# Side-chain substitutions in a minibinder for L-amino acid amidase

The target is L-amino acid amidase from Pseudomonadota.

Target sequence: MLGAEFAVTKPEGLKALVIANSPAAMSTWISEANRLREDLPPEVQATLLEHEAAGTTGSAAYKAATEVFNERHVCRVVPMPPEVKRTFDAIDADPTVYHTMNGPNEFHVVGTMKDWTIVGRLAAIDVPTLLISGRFDEATVACVQPYADEIPDVRWTIFEASSHMPHVEERAACMAVVGAFLDEVAA

Starting binder: MAEFYRRGGEVLIPLDDKDGNPQEVLFVTDDIEFVRALRRAFREREGLSPRSEEVFDRVEEYLR

The two are predicted to dock like this:
């Protein structure tokens, strides 16, 4: 969000931009997350809704239900890599950060962030730009599409076996794409 | 990503938000004044995590 806002100001010295796994508007992120939750097994959906209504999102049952979503749309590597697991373990120790990733509760993003959009301003980005997404990303194609439509010098790579973390899920392919982009920009 | 990437005299700068979540925008630059402007903008609007402050310290040292 803030990174894209800085980029549209046309700051002197910026040579290129990489936008990874990011929505152009929070309303699209929220609606797409709700759509993806509706594809979960009905028992998982019921568990998520029950604990959210009861305020018991710290429970083992809620955590297990959240893992079903995360294995589909956040990180598809199973078992979870240690570096990703450490991030989630830190969230469990301080749940305030976790609320940002939980979507529906929006503890850290409820106010101004839920209304945030950069749609309609992206043509100001006048540097070569690489978009990175996973096919199963919670930041779906619909979330990312405005970047691809509006940025004049843009290319978009969708990693077909990845979700939100292609730099972990398809590391070699992801680094090759980024490397090729950097070589193109340096030329 | 707590580290920055270096290639051909240019850097890619990953940042966290004020809550420590990774920002998913990377800036390509070889200009220390851009880095300082970026650092100031993020610090003033959202604040920077200790990890992001360390990344900026190392990027500025590299570009000096």
């Amino acid at each position: 969000m803030l990174g894209a806002e800085f980029a549209v100001t046309k700051p002197e010295g910026l040579k290129a931009l990489v936008i990874a796994n990011s929505p152009a508007a929070m309303s699209t992120w929220i609606s797409e997350a709700n759509r993806l939750r509706e594809d979960l097994p009905p028992e998982v959906q019921a568990t998520l809704l029950e604990h959210e209504a009861a305020g018991t999102t710290g429970s083992a049952a809620y955590k297990a239900a959240t893992e079903v979503f995360n294995e589909r749309h956040v990180c598809r590597v199973v078992p979870m890599p240690p570096e990703v697991k450490r991030t989630f373990d830190a969230i469990d120790a301080d749940p305030t950060v976790y609320h940002t990733m939980n979507g529906p509760n929006e503890f850290h993003v409820v106010g101004t962030m839920k209304d945030w959009t950069i749609v309609g301003r992206l043509a100001a980005i006048d540097v070569p730009t690489l978009l990175i997404s996973g096919r199963f990303d919670e930041a779906t194609v619909a979330c990312v599409q405005p970047y691809a439509d509006e940025i004049p010098d843009v290319r978009w790579t969708i990693f077909e076996a990845s979700s939100h973390m292609p730099h972990v899920e398809e590391r070699a392919a992801c680094m090759a794409v980024v490397g090729a982009f950097l070589d193109e920009v340096a030329a | 990503m707590a580290e920055f990437y270096r290639r051909g005299g240019e850097v890619l700068i990953p940042l966290d938000d004020k809550d420590g979540n990774p920002q998913e925008v990377l800036f390509v630059t070889d200009d220390i004044e851009f880095v300082r402007a970026l650092r100031r903008a993020f610090r003033e609007r959202e604040g920077l995590s200790p990890r992001s402050e360390e990344v900026f310290d190392r990027v500025e040292e590299y570009l000096r």

All structures and outcomes here come from computed models of the complex, not from measurements.

## E24P

Problem: What does proline do at binder position 24, in the loop before strand 3?

Solution: Predicted affinity stays about level with the starting design, which remains the template (the best design so far). Proline keeps the backbone hydrogen bond with target A20 and rests against S22, but loses glutamate's hydrogen bonds to target S22 and H164. Elsewhere, binder M1 gains contact with target H167.

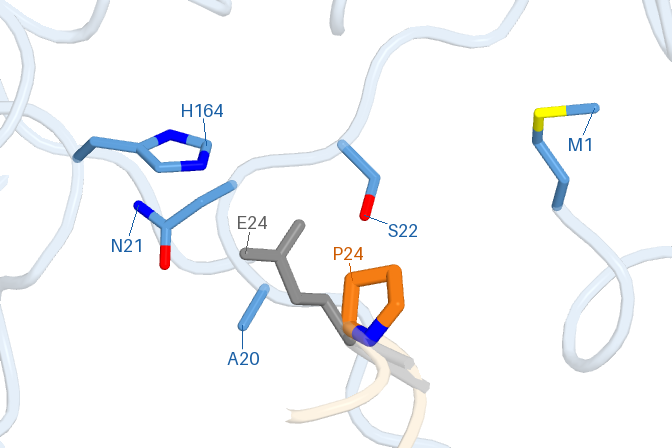
E24P, with the old side chain gray, the new one orange, and target residues including A20, S22 and H164 blue. Throughout, dashed lines are the polar contacts of just the one model drawn; the text follows the consensus of the predictions, so the two can differ.

## F34R

Problem: How does arginine fare in place of F34 in the binder's first helix?

Solution: Predicted affinity falls sharply. F34 lies against target F6, P11, G13 and L14, whereas the variant has no reliably modelled position. A charged side chain probably suits this largely nonpolar patch poorly.

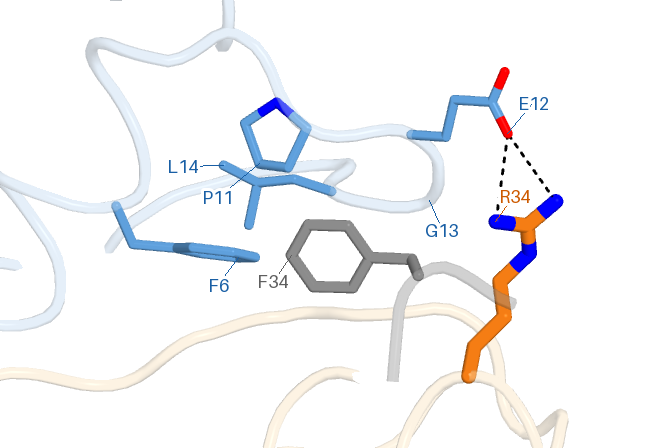
F34R beside target F6, P11, G13 and L14.

## E24V

Problem: What happens with a branched valine at binder position 24?

Solution: The variant roughly matches the template in silico. Only the backbone hydrogen bond with target A20 remains, suggesting that glutamate's side-chain contacts add little overall.

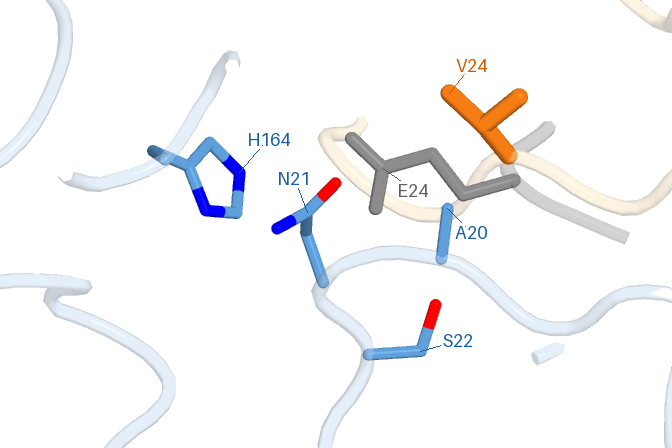
E24V near target A20, S22 and H164.

## F27L

Problem: What follows when leucine replaces F27 on binder strand 3?

Solution: Predicted affinity decreases steeply. The ring of F27 touches target G3, F6, L14 and L17, and with leucine the binder cannot be placed with confidence. Leucine is hydrophobic too, so the ring's size or flat shape may be what matters.

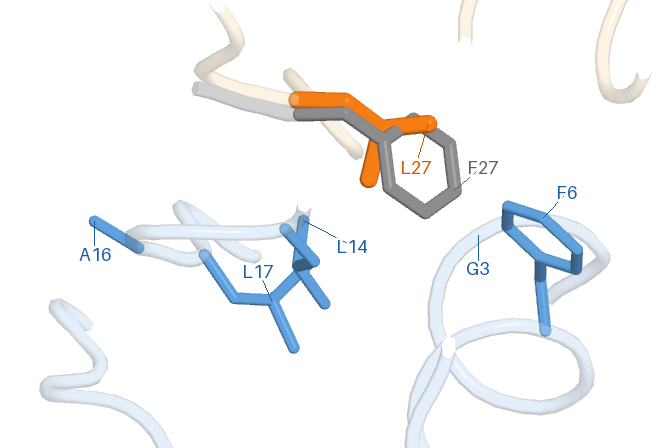
F27L among target G3, F6, L14 and L17.

## D30Y

Problem: How does tyrosine compare with D30, in the loop after binder strand 3?

Solution: It underperforms badly in silico. The salt bridge from D30 to target K15 is unavailable to a neutral ring, and the modelled complex becomes uncertain. Lost charge and added bulk could both contribute.

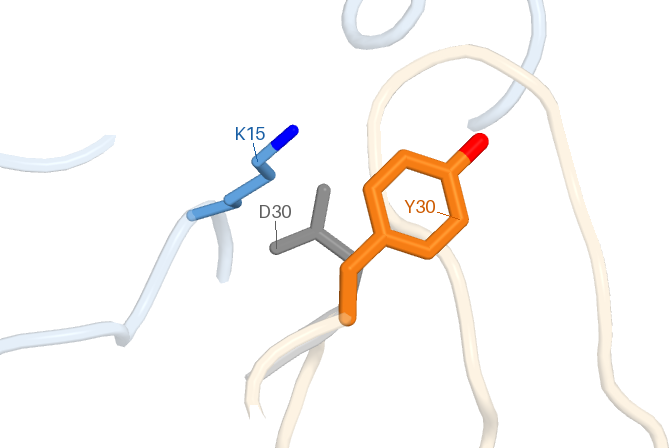
D30Y, laid onto the template's pose, beside target K15.

## F34S

Problem: What does a small serine do at binder position 34?

Solution: It brings a large fall in predicted affinity, and no dependable binding arrangement emerges. Serine is probably too short and polar to cover target F6, P11, G13 and L14 as phenylalanine does. Arginine's charge is thus not the only way to upset this site.

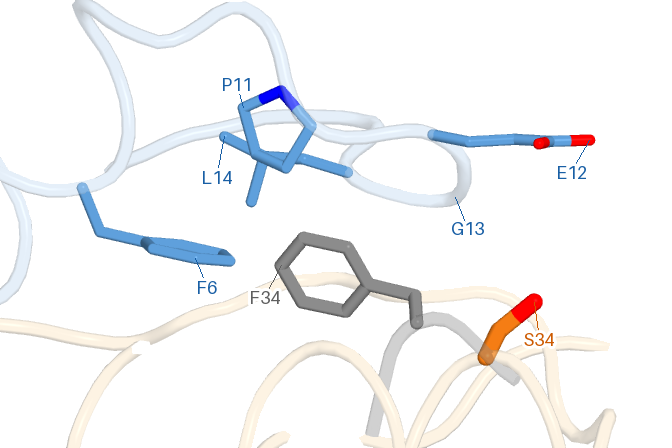
F34S with target F6, P11, G13 and L14.

## E24L

Problem: How does leucine behave at binder loop position 24?

Solution: Predicted affinity is essentially unchanged. Leucine holds the backbone bond with target A20 and leans on target A20 and N21, while the hydrogen bonds to S22 and H164 disappear. The backbone bond, common to every residue tried here, may explain the tolerance.

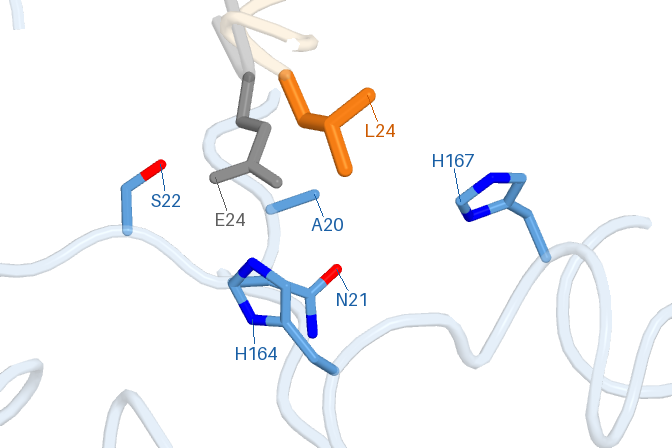
E24L next to target A20, N21, S22 and H164.

## F27I

Problem: What is the effect of isoleucine at position 27 of binder strand 3?

Solution: The variant underperforms the template by a wide margin in silico. Phenylalanine's fit against target G3, F6, L14 and L17 gives way to an uncertain placement. Two differently branched aliphatic residues now fare alike, which points to a need for the larger aromatic ring.

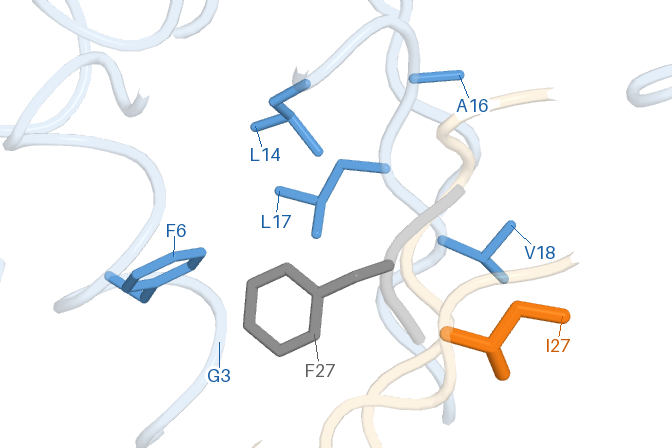
F27I amid target G3, F6, L14 and L17.

## D30N

Problem: What happens when the binder's D30 becomes its neutral amide, asparagine?

Solution: Predicted affinity falls, though less than with tyrosine. Asparagine is close to aspartate in size but cannot form the salt bridge with target K15, and the binding mode is again unresolved. Charge therefore seems important, with tyrosine's bulk perhaps an extra cost.

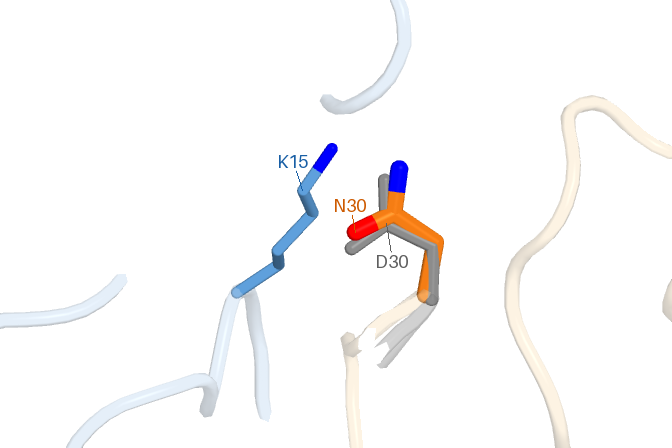
D30N, overlaid on the template's pose, with target K15.

## N21Q

Problem: What comes of lengthening the binder's loop residue N21 to glutamine?

Solution: Predicted affinity holds about steady. Asparagine has no consistent target contact, and glutamine only grazes target Y98. Elsewhere, binder E24 gains a hydrogen bond to the backbone of target M1, and binder F42 loses contact with target G3, with no evident net effect.

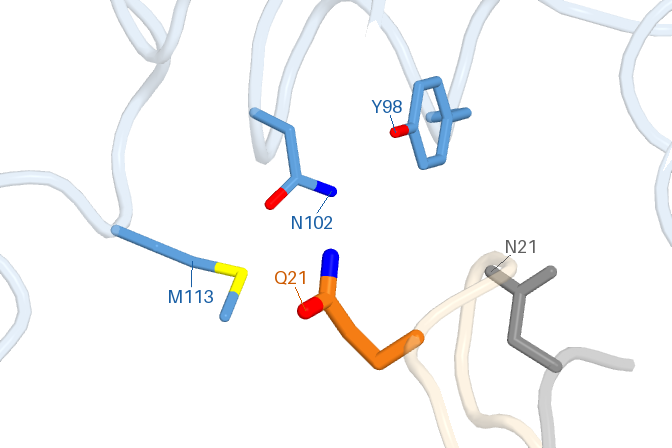
N21Q, with the old binder laid onto the new pose, near target Y98, N102 and M113.

## E10A

Problem: How does alanine fare in place of E10 on binder strand 2?

Solution: Predicted affinity rises, and this variant becomes the template. Glutamate's packing and salt bridge with target K15 are gone, and alanine just brushes target A186. Meanwhile, binder R7 gains packing against target D183, and binder M1 against target H167. These gains may help, and K15 may need only binder D30 as a partner, but the contacts do not settle the cause.

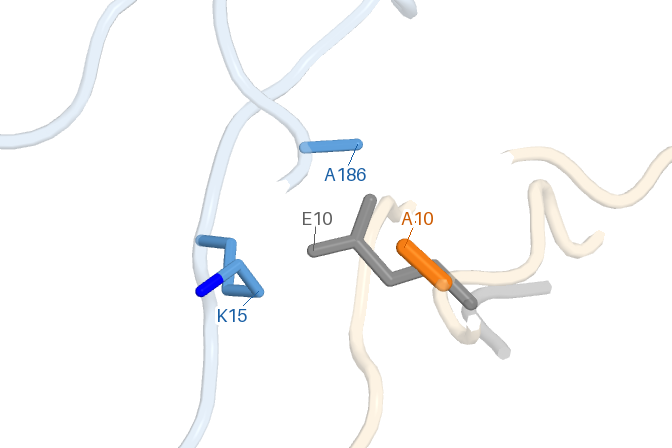
E10A with target K15 and A186.

## F34V

Problem: What does valine do at binder helix position 34 in the E10A template?

Solution: Predicted affinity decreases greatly. The model no longer settles on a trustworthy complex once the ring against target F6, P11, G13 and L14 is removed. With charged, polar and small nonpolar replacements all faring poorly, this patch appears to need a broad hydrophobic face.

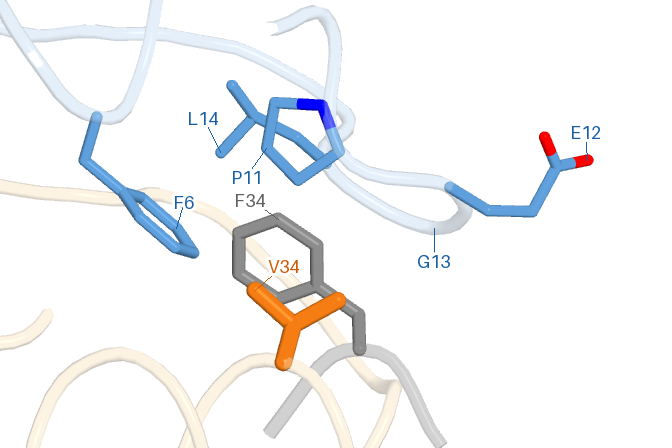
F34V alongside target F6, P11, G13 and L14.

## M1N

Problem: What if the binder begins with asparagine instead of methionine?

Solution: The variant performs on par with the template in silico and is not kept. Methionine lies against target H167, while asparagine finds no lasting partner, so this contact probably contributes little.

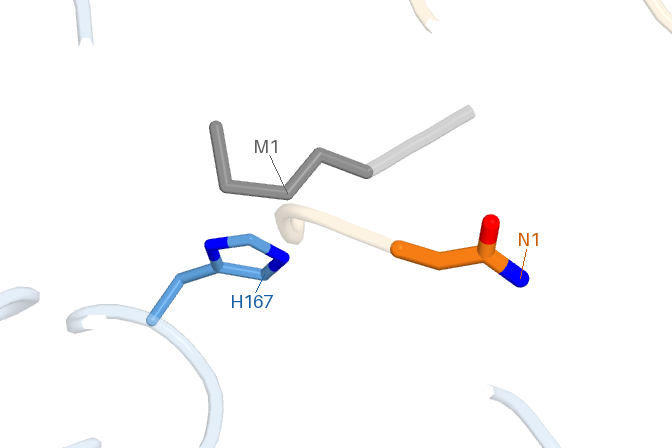
M1N near target H167.

## P14V

Problem: How does valine compare with P14 on binder strand 2?

Solution: Predicted affinity increases substantially, making E10A+P14V the template. The contacts do not explain it: neither residue steadily touches the target, and binder M1 even loses its contact with target H167. The cause may lie within the binder, since proline lacks a backbone NH and tends to disrupt sheets, whereas valine favors them.

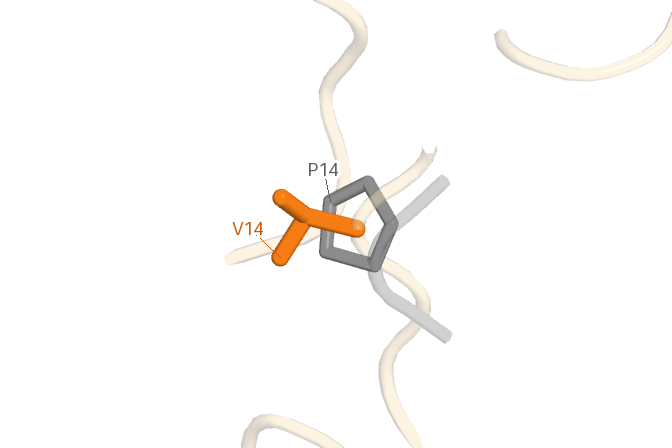
P14V, with no target residue close enough to be drawn.

## D31S

Problem: What follows when serine replaces the binder's loop residue D31?

Solution: There is little change in predicted affinity, so the template keeps D31. Both residues sit against target G13, a contact that apparently needs no negative charge, unlike that of neighboring binder D30.

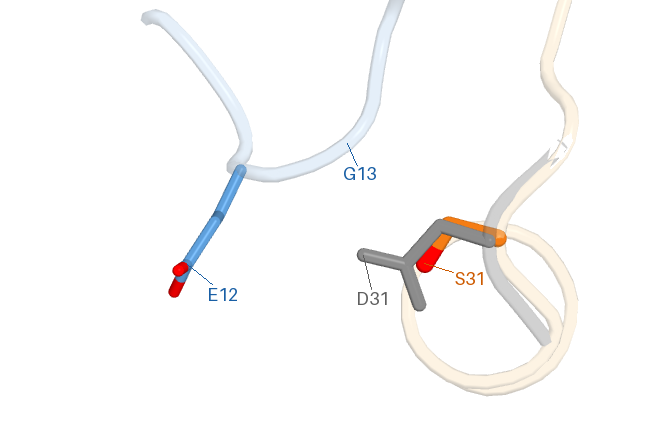
D31S beside target E12 and G13.

## E24P

Problem: What does proline do at binder position 24 in the E10A+P14V template?

Solution: Here it outperforms the template in silico and is carried forward. The backbone bond with target A20 and packing against S22 persist, while the hydrogen bonds to target S22 and H164 are lost. Proline may stiffen the approach to strand 3. It made the same contacts without benefit in the starting design, however, so any such advantage seems to depend on the other substitutions.

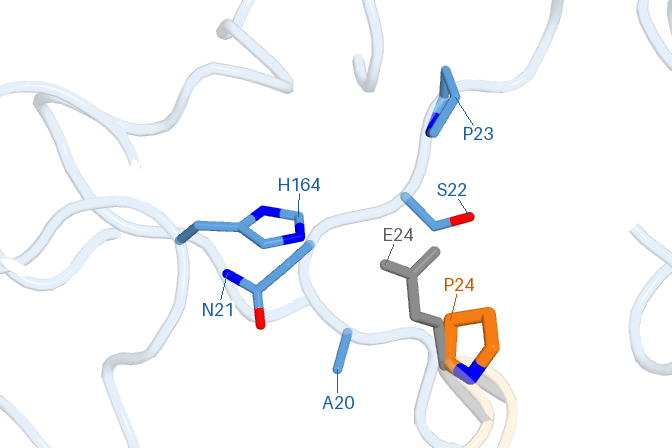
E24P with target A20, S22, P23 and H164.

## F42V

Problem: What is the effect of valine in place of F42 in the binder's first helix?

Solution: Predicted affinity decreases, and the template stands. Phenylalanine reaches target L2 and G3, but valine reaches only L2. The shorter side chain probably leaves part of this target helix uncovered.

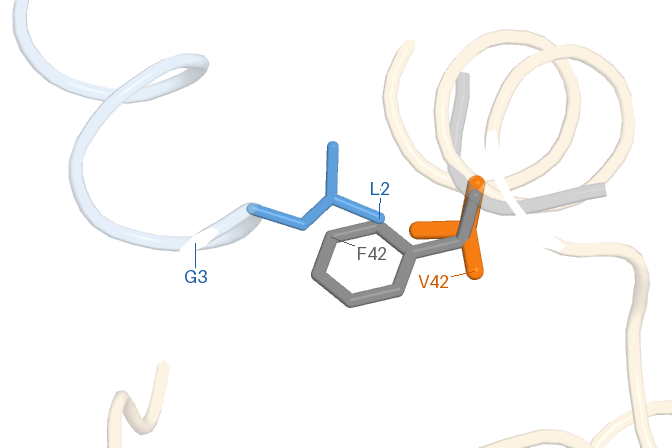
F42V next to target L2 and G3.

## E10A+P14V+E24P

The best design overall is E10A+P14V+E24P, which far outperforms the starting binder in silico and has a confidently modelled interface.

Final binder: MAEFYRRGGAVLIVLDDKDGNPQPVLFVTDDIEFVRALRRAFREREGLSPRSEEVFDRVEEYLR

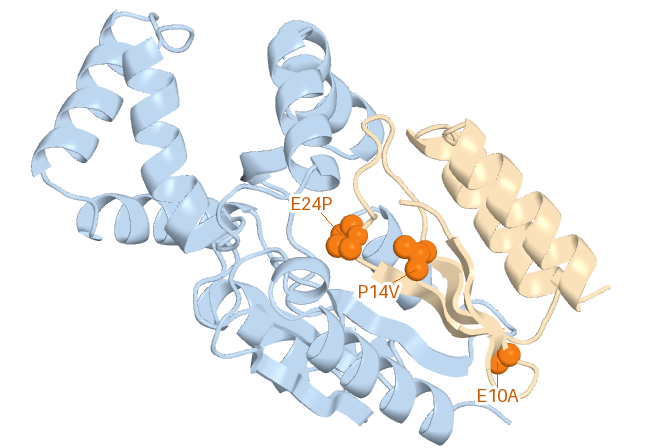
The whole final complex, with the target pale blue, the binder pale orange, and the side chains of E10A+P14V+E24P as orange spheres.

## What this target wants from a binder

The predictions favor a binder that pairs with the target's strand through its backbone: binder P24 with target A20, L26 with V18, and V28 with K15 and A16. Beside this pairing, they favor large aromatic side chains. Binder F27 and F34 cover the nonpolar surface around target F6 and L14, and binder F42 covers target L2 and G3. Every replacement tried at these positions lowers predicted affinity, most severely at 27 and 34, so smaller aliphatic residues are best avoided, as are polar or charged ones at 34.

Charge is favored selectively. Binder position 30 does best with aspartate facing target K15, while position 10 does better with alanine, which rests against K15 in the final model. Binder R7 forms a salt bridge with target D183, though no variant tests it.

Binder positions 1, 21 and 31 tolerate the substitutions tried. Elsewhere, the predictions appear to favor residues suited to the local backbone: valine rather than proline at strand position 14 and, with A10 and V14 in place, proline at loop position 24.